# Minibinder edits against a bacterial MOSC domain-containing protein

Target, a bacterial MOSC domain-containing protein (possibly a single domain of it): MREVDEARATVGRGLEGDRWRGRANGKRQVSLIQAEHLPVIARLLGREAVPPALVRRNLVVGGVNLEALRRLRFRIGEVVLEGSGACAPCAKMDDALGPGGFIAMMGMGGIVARVLEGGRLRVGDPIEALGWPD

Starting minibinder, 73 residues: MGKIVLYDGDFKNEEVMERLLEKYPDYIESIEELEDGSLQVEFLKEPKGDGFRSYEFKNAEELIELLEELASR

Predicted structure:
């Protein structure tokens, strides 16, 4: 795995250079986790920290409630994403986090999204919802 | 945005994963190779009629076996 300062997203596919293989226009093209949730998960497990690579998420985002975006369109940099649901923890999560890791991640595992408009996104780019429900 | 993480590397199954997605477009939503060489697969439809669409396979041969069975129905 590799932390990068910027990446390109491709419509219907996800992030270039990422390992994930999905069908065209699939639901899981990019995974996101809320930065504020990582310390909560760590504390529930008695760990000092949970790095995002340990839980295999692409984008770590803060200052936003990702659950609100899980069915909405939003922009990061040049990229428009549409939330396509929760990113549930996998069975391997207890192997990564120890006993109780799967349960600790429930509700805080982040979201998956589709790429609707491709382009470049960079660390530090703001996140803007494109259609808040009234 | 705080971090961007890419999960790249030398994976054992990259070519076969691409071939399976191409060969079975009506069955597979996504495939991820884990660090131990196992494959986590999300299916479009329940492959065994048990309500589950997400399965882990120890290797590509186990996945191919299930896909060949599904395609023969």

The site on the target consisted largely of loops: the N-terminus, a stretch from Glu16 to Arg28 interrupted by a short strand, Arg56 to Asn58, and Pro89 to Lys92. These were rich in arginine and lysine, while strands supplied hydrophobic residues such as Leu59, Val60, Ile76 and Leu121. The starting design could not be placed on the target with confidence. All structures and binding outcomes described here were computed, not measured.

1. Phe11→Leu + Glu14→Asp, in a binder loop and the first helix, was predicted to be tolerated, with no real gain. In the variant's model, Leu11 lay against target Arg19 and Asp14 formed a salt bridge with target Arg21. Both edits shrank a side chain while keeping its character, and the start offered no reliable contacts for comparison. The start remained the working design.

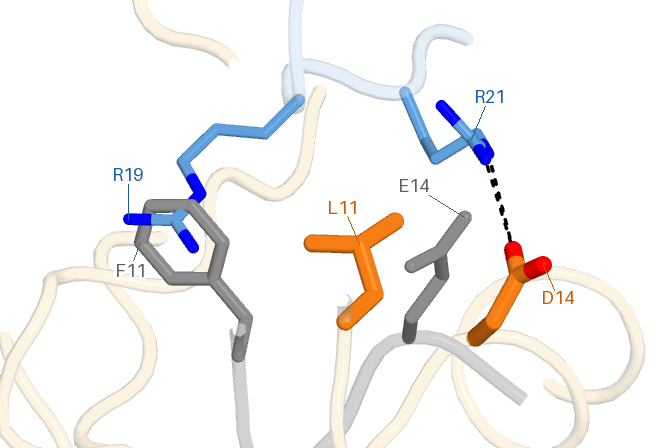
Phe11→Leu + Glu14→Asp with target Arg19 and Arg21, showing old side chains in gray, new ones in orange and target residues in blue. Each close-up shows one of several predicted models, with close polar atoms joined by dashes; the discussion ignores those that don't recur across predictions.

2. Tyr7→Gln + Ile28→Tyr, both in binder loops, was inferior by the score and was dropped. One edit removed an aromatic ring and the other introduced one. Neither design had a dependable placement on the target, so contacts could not explain the decline.

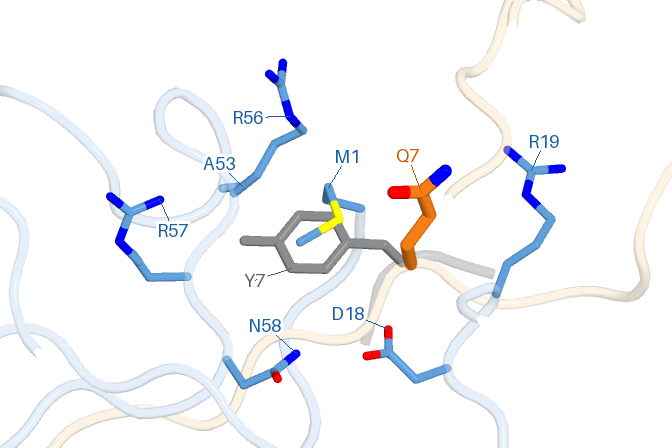
Tyr7→Gln, with target residues including Met1, Asp18, Arg19 and Arg56.

3. Glu29→Asp + Leu34→Glu, in the binder's second strand, left the score about level. Shortening one acidic side chain and adding another did not resolve how the binder sat, so extra negative charge seemed insufficient in itself, even for a basic site. The edits were not kept.

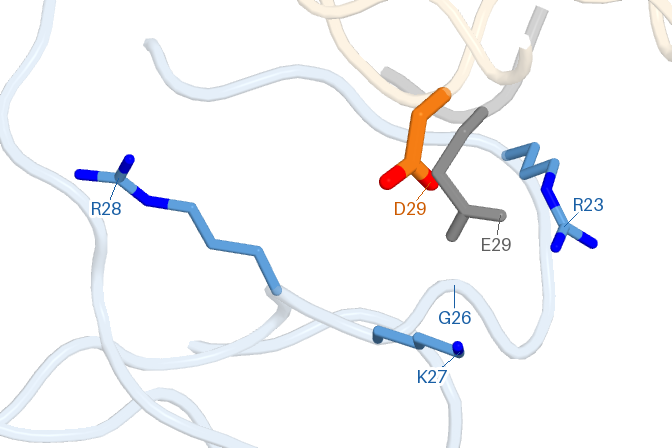
Glu29→Asp with target Arg23, Gly26, Lys27 and Arg28.

4. Leu6→Phe + Glu56→Asp, in the loop after the binder's first strand and in its fourth strand, was predicted to be neutral. Phe6 made a backbone hydrogen bond with target Arg2 and rested on target Val4, Ala7 and Gly17, while Asp56 touched target Lys92. These plausible contacts brought no overall advantage, and the working design stayed the same.

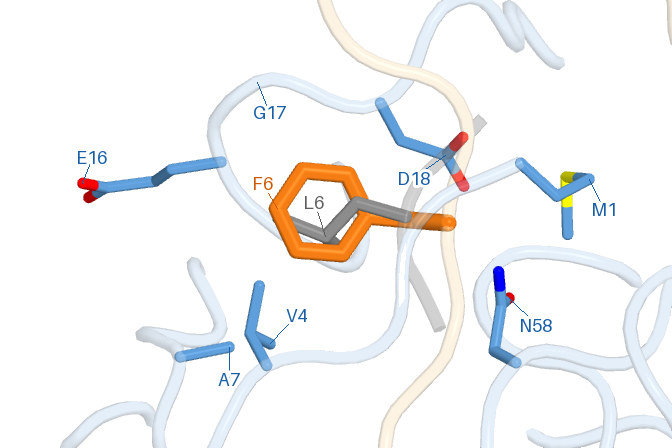
Leu6→Phe, with target residues including Val4, Ala7 and Gly17.

5. Phe11→Arg + Glu32→Gln, in a binder loop and the second strand, was neither superior nor inferior by the score. Gln32 hydrogen-bonded to target Asp18. Arg11 lay against target Arg19, bringing like charges together, which may have offset any benefit from that bond. Neither edit was carried forward.

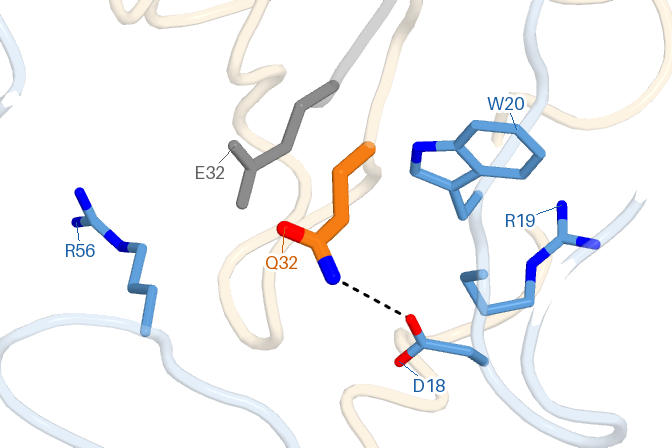
Glu32→Gln with target Asp18, Arg19, Trp20 and Arg56.

6. Glu32→Thr + Gln40→Glu, in the binder's second and third strands, was far superior by the score. Where the start had no settled position, this variant formed a salt bridge from Glu40 to target Arg56, with Thr32 only grazing target Arg19 and Trp20. The pair effectively moved a negative charge to where an arginine could meet it. Removing an acid from the vicinity of target Asp18 may also have helped, and the two effects were not separated. This became the working design.

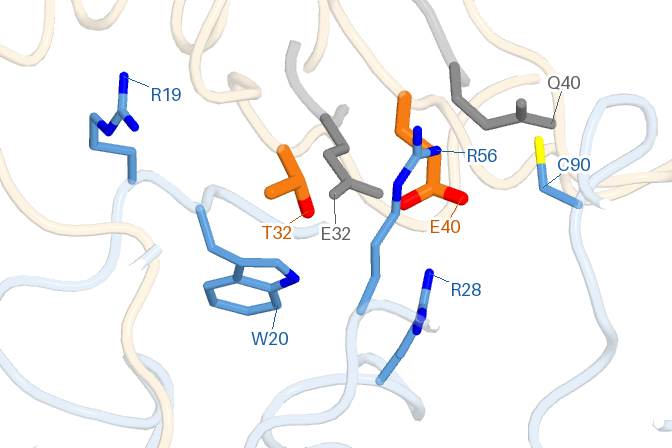
Glu32→Thr + Gln40→Glu with target Arg19, Trp20, Arg28, Arg56 and Cys90.

7. Tyr7→Trp + Glu29→Ala, in the binder's first loop and second strand, was predicted to be severely damaging. Tyr7 had lain against target Met1, Asp18, Arg19 and Arg56, with backbone hydrogen bonds to Asp18 and Arg19. Glu29 had paired with the backbone of target Arg23 and hydrogen-bonded to that of Lys27. The variant could no longer be placed reliably. The larger indole may not have fitted, or alanine may have given up a useful acid beside a basic loop. Both edits were discarded.

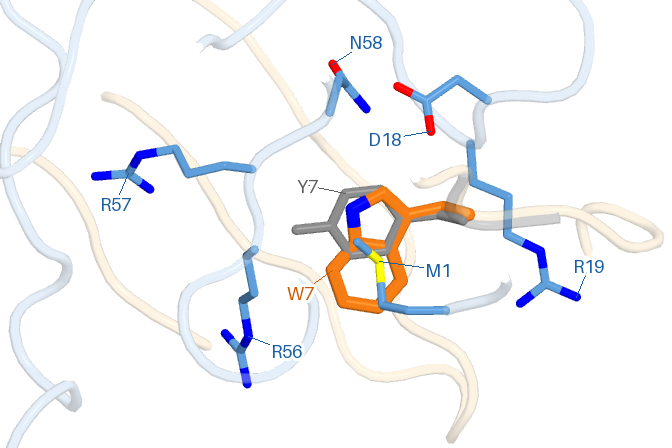
Tyr7→Trp, with target residues including Met1, Asp18, Arg19 and Arg56.

8. Leu6→Gln + Tyr7→Glu, neighbours in the binder's first loop, was predicted to be advantageous. Gln6 kept leucine's backbone bond to target Arg2 and its contact with Val4 and Leu15, and added hydrogen bonds to target Asp18 and the backbone of Glu16. Glu7 gave up much of tyrosine's packing but retained the backbone pairing with target Arg19 and gained a salt bridge to it. Elsewhere, binder Glu29 and Glu33 gained hydrogen bonds to target Arg28 and Arg19, respectively. Polar side chains with specific partners apparently suited this charged surface, and both edits entered the working design.

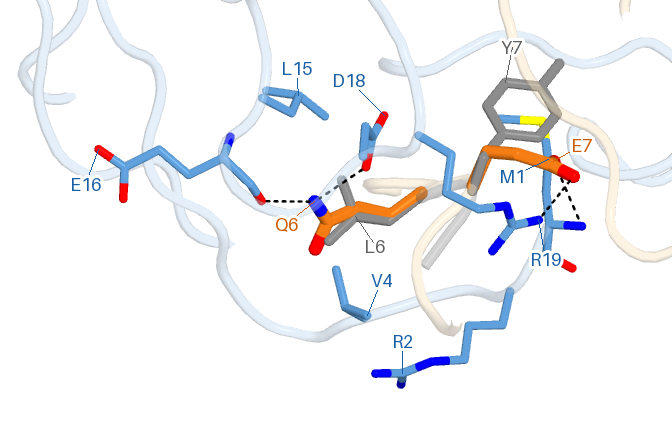
Leu6→Gln + Tyr7→Glu, with target residues including Arg2, Glu16, Asp18 and Arg19.

9. Val5→Tyr, in the same loop, gave a design that was superior by the score. Tyrosine preserved valine's backbone bonds to target Asn58 and its packing against Met1, Pro52 and Ala53. It left target Arg2 but reached Val60 and hydrogen-bonded to Glu3. Binder Lys3 lost its salt bridge to that glutamate, and binder Met1 lost touch with target Val61. A ring covering more surface, tipped with a hydrogen-bonding hydroxyl, probably outweighed those losses. The edit was kept.

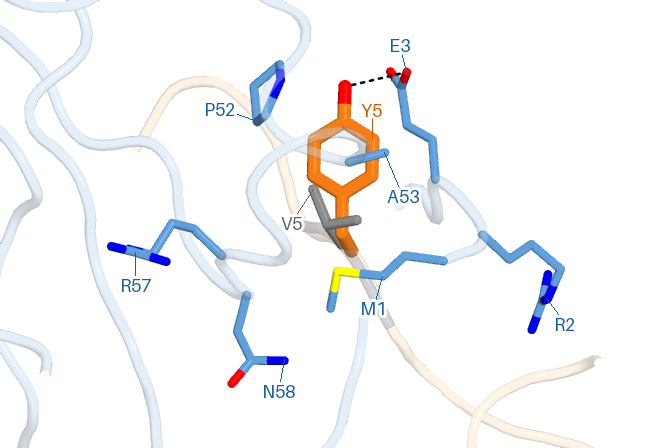
Val5→Tyr, with target residues including Glu3, Pro52, Ala53 and Asn58.

10. Gly2→Ile + Asp8→Thr, in the binder's first strand and the following loop, proved inferior by the score. Gly2 had paired with the backbone of target Val60, whereas Ile2 bonded to target Gly124 and lay among residues including Val61, Ile76 and Leu121. Binder Met1 lost its packing against target Leu59, Ile76 and Leu121, suggesting that the new side chain displaced it. Thr8 also lacked the salt bridge from Asp8 to target Arg2. Either change could have been costly, and neither was retained.

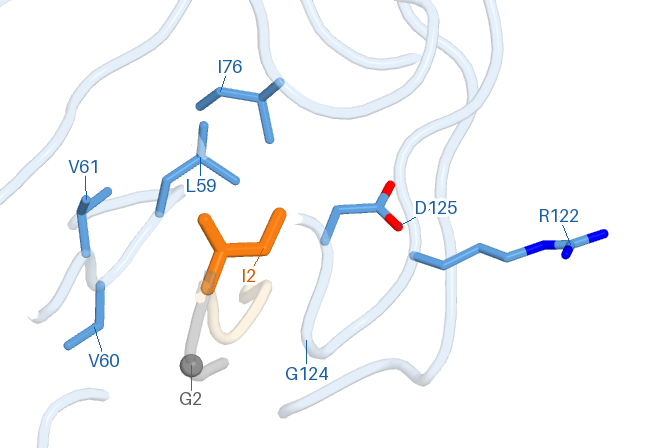
Gly2→Ile, with target residues including Val60, Val61, Ile76 and Gly124.

11. Asp8→Thr alone was predicted to be damaging. The backbone hydrogen bond to target Arg19 survived, but neutral threonine could not keep the salt bridge to target Arg2. Binder Gln6 also lost its contacts with target Asp18, so the charge pair may have helped position the loop. This edit was thus unfavorable even without Ile2, and the working design kept Asp8.

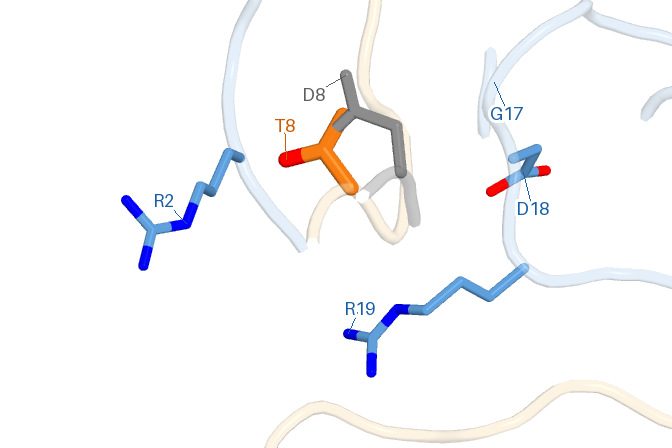
Asp8→Thr with target Arg2, Gly17, Asp18 and Arg19.

12. With Gln6→Lys + Glu40→Asn, in the binder's first loop and third strand, the design was inferior by the score. Lys6 held most of glutamine's contacts but lost the hydrogen bond to target Asp18 and formed no salt bridge in its place. Asn40 only brushed target Arg56, with which Glu40 had formed a charge pair. Both edits also made the binder more positive against a basic surface, a possible further cost. The pair was set aside.

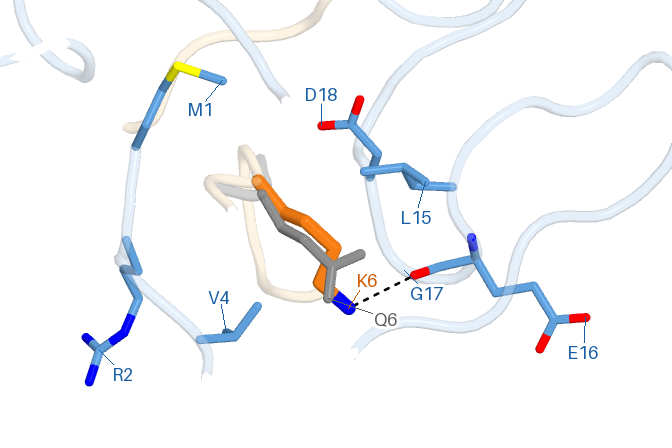
Gln6→Lys, with target residues including Val4, Leu15, Glu16 and Asp18.

13. Gln6→Lys + Met17→Leu, the latter in the binder's first helix, was predicted to be damaging. Lysine again lacked the hydrogen bond to target Asp18. Met17 had rested on target Trp20 and Arg21, whereas the shorter, branched leucine made no lasting contact. Lys6 was a reasonable suspect in this trial and the previous one, but it was not tested alone. The working design was unchanged.

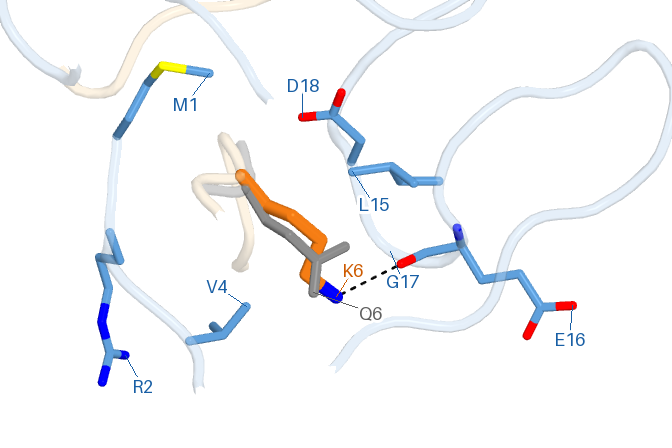
Gln6→Lys, with target residues including Arg2, Leu15, Glu16 and Asp18.

14. Ser54→Val, in the binder's fourth strand, was predicted to be tolerated, with little change either way. Valine kept serine's contact with target Cys90 and its backbone bond to Ala91, and also touched target Ala88. Binder Glu7 lost a hydrogen bond to the backbone of target Met1. Position 54 seemed to work mainly through its backbone, and serine was retained.

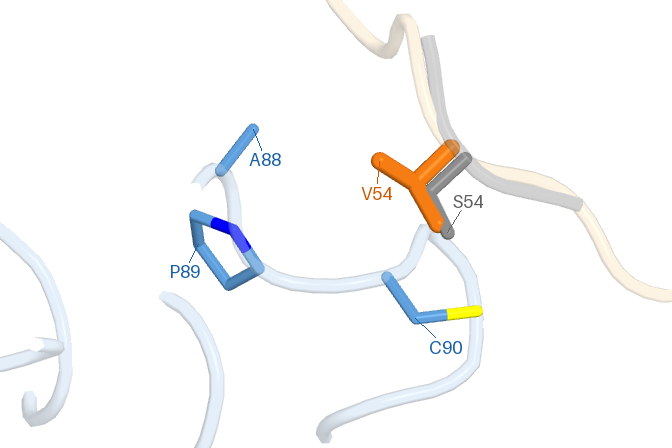
Ser54→Val with target Ala88, Pro89 and Cys90.

15. Glu29→Asp + Glu40→Asp, in the binder's second and third strands, came out about equal by the score. Asp29 preserved the hydrogen bonds to the backbones of target Arg23 and Lys27 and added a salt bridge to Arg23. Asp40 still paired with target Arg56. Both positions appeared to accept either length of acid, perhaps because arginine is long and flexible. The edits were not adopted.

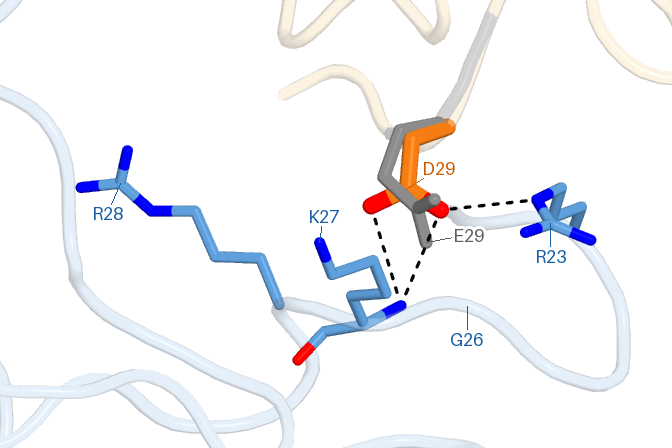
Glu29→Asp with target Arg23, Gly26, Lys27 and Arg28.

16. Tyr5→Ala + Asp10→Ala, both at binder loop positions, was inferior by the score. Ala5 kept the backbone bonds to target Asn58 and contact with Met1 and Ala53, but lost the hydrogen bond to target Glu3 and the packing against Glu3, Pro52, Asn58 and Val60. Binder Lys3 regained its salt bridge to target Glu3 without making up the deficit. Position 10 scarcely reached target Arg19 in either form, making the missing ring the likelier cause, though this was not isolated. Both edits were dropped.

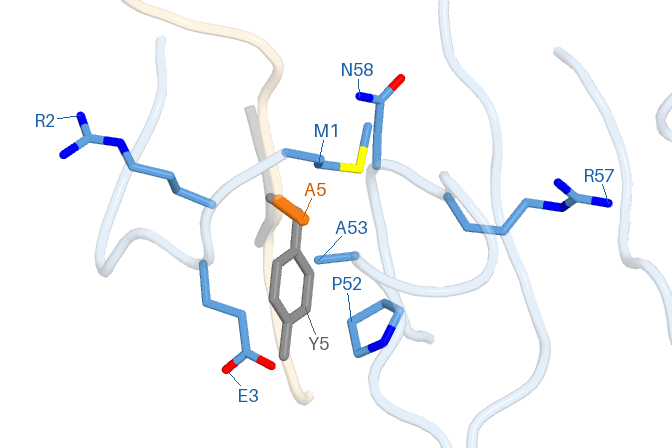
Tyr5→Ala, with target residues including Glu3, Pro52, Ala53 and Asn58.

17. Glu29→His + Ile31→Asp, both in the binder's second strand, was far inferior by the score. The original residues had paired with the backbones of target Arg23 and Arg21, respectively, while the variant had no trustworthy placement. Histidine removed an acid beside a basic loop, and aspartate favors strands much less than isoleucine does, so either could have undone the pairing. The edits were rejected.

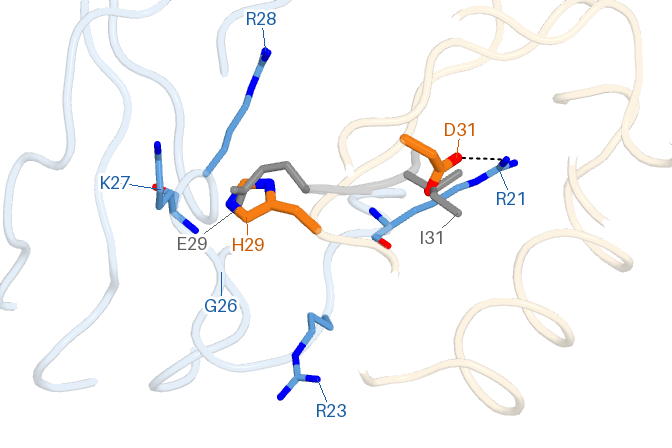
Glu29→His + Ile31→Asp with target Arg21, Arg23, Gly26, Lys27 and Arg28.

The best design overall came from trial 9 and carried Val5→Tyr + Leu6→Gln + Tyr7→Glu + Glu32→Thr + Gln40→Glu. It was far superior to the start by the score, and its interface was predicted with confidence.

Final sequence: MGKIYQEDGDFKNEEVMERLLEKYPDYIESITELEDGSLEVEFLKEPKGDGFRSYEFKNAEELIELLEELASR

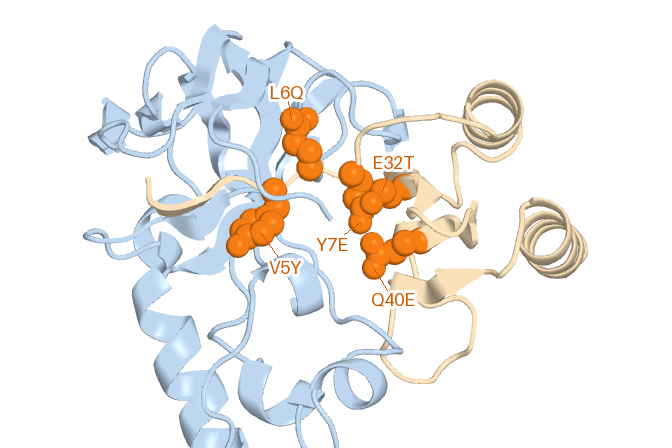
The whole final complex, with the target in pale blue, the binder in pale orange and side chains that differ from the start as orange spheres.

The predictions favored a binder that paired its backbone with the target's and met the target's arginines with acids. At the binder's N-terminus, Met1 and Ile4 covered the hydrophobic surface around target Leu59 and Leu121, while Gly2 and Lys3 paired with target Val60. In the following loop, the models preferred tyrosine at 5 for broad packing and a hydrogen bond to target Glu3, glutamine at 6 facing target Asp18, and acids at 7 and 8 for target Arg19 and Arg2. Of these preferences, only those at 5 and 8 rested on single edits.

Further along, binder positions 29, 31 and 33 paired with the target backbone between Arg19 and Arg23, supported by Glu14, Met17 and Glu18 of the binder's helix around target Arg21. The predictions favored an acid of either length at 29, beside target Arg23, and at 40, opposite target Arg56, with Thr32 introduced alongside Glu40. Serine and valine served about equally at 54.

The predictions argued most directly against removing the acid at binder position 8. On the less certain evidence of paired edits, they also disfavored removing the acids at 29 or 40, adding bulk at 2, trimming 5 to alanine, and placing lysine at 6, tryptophan at 7, leucine at 17 or aspartate at 31.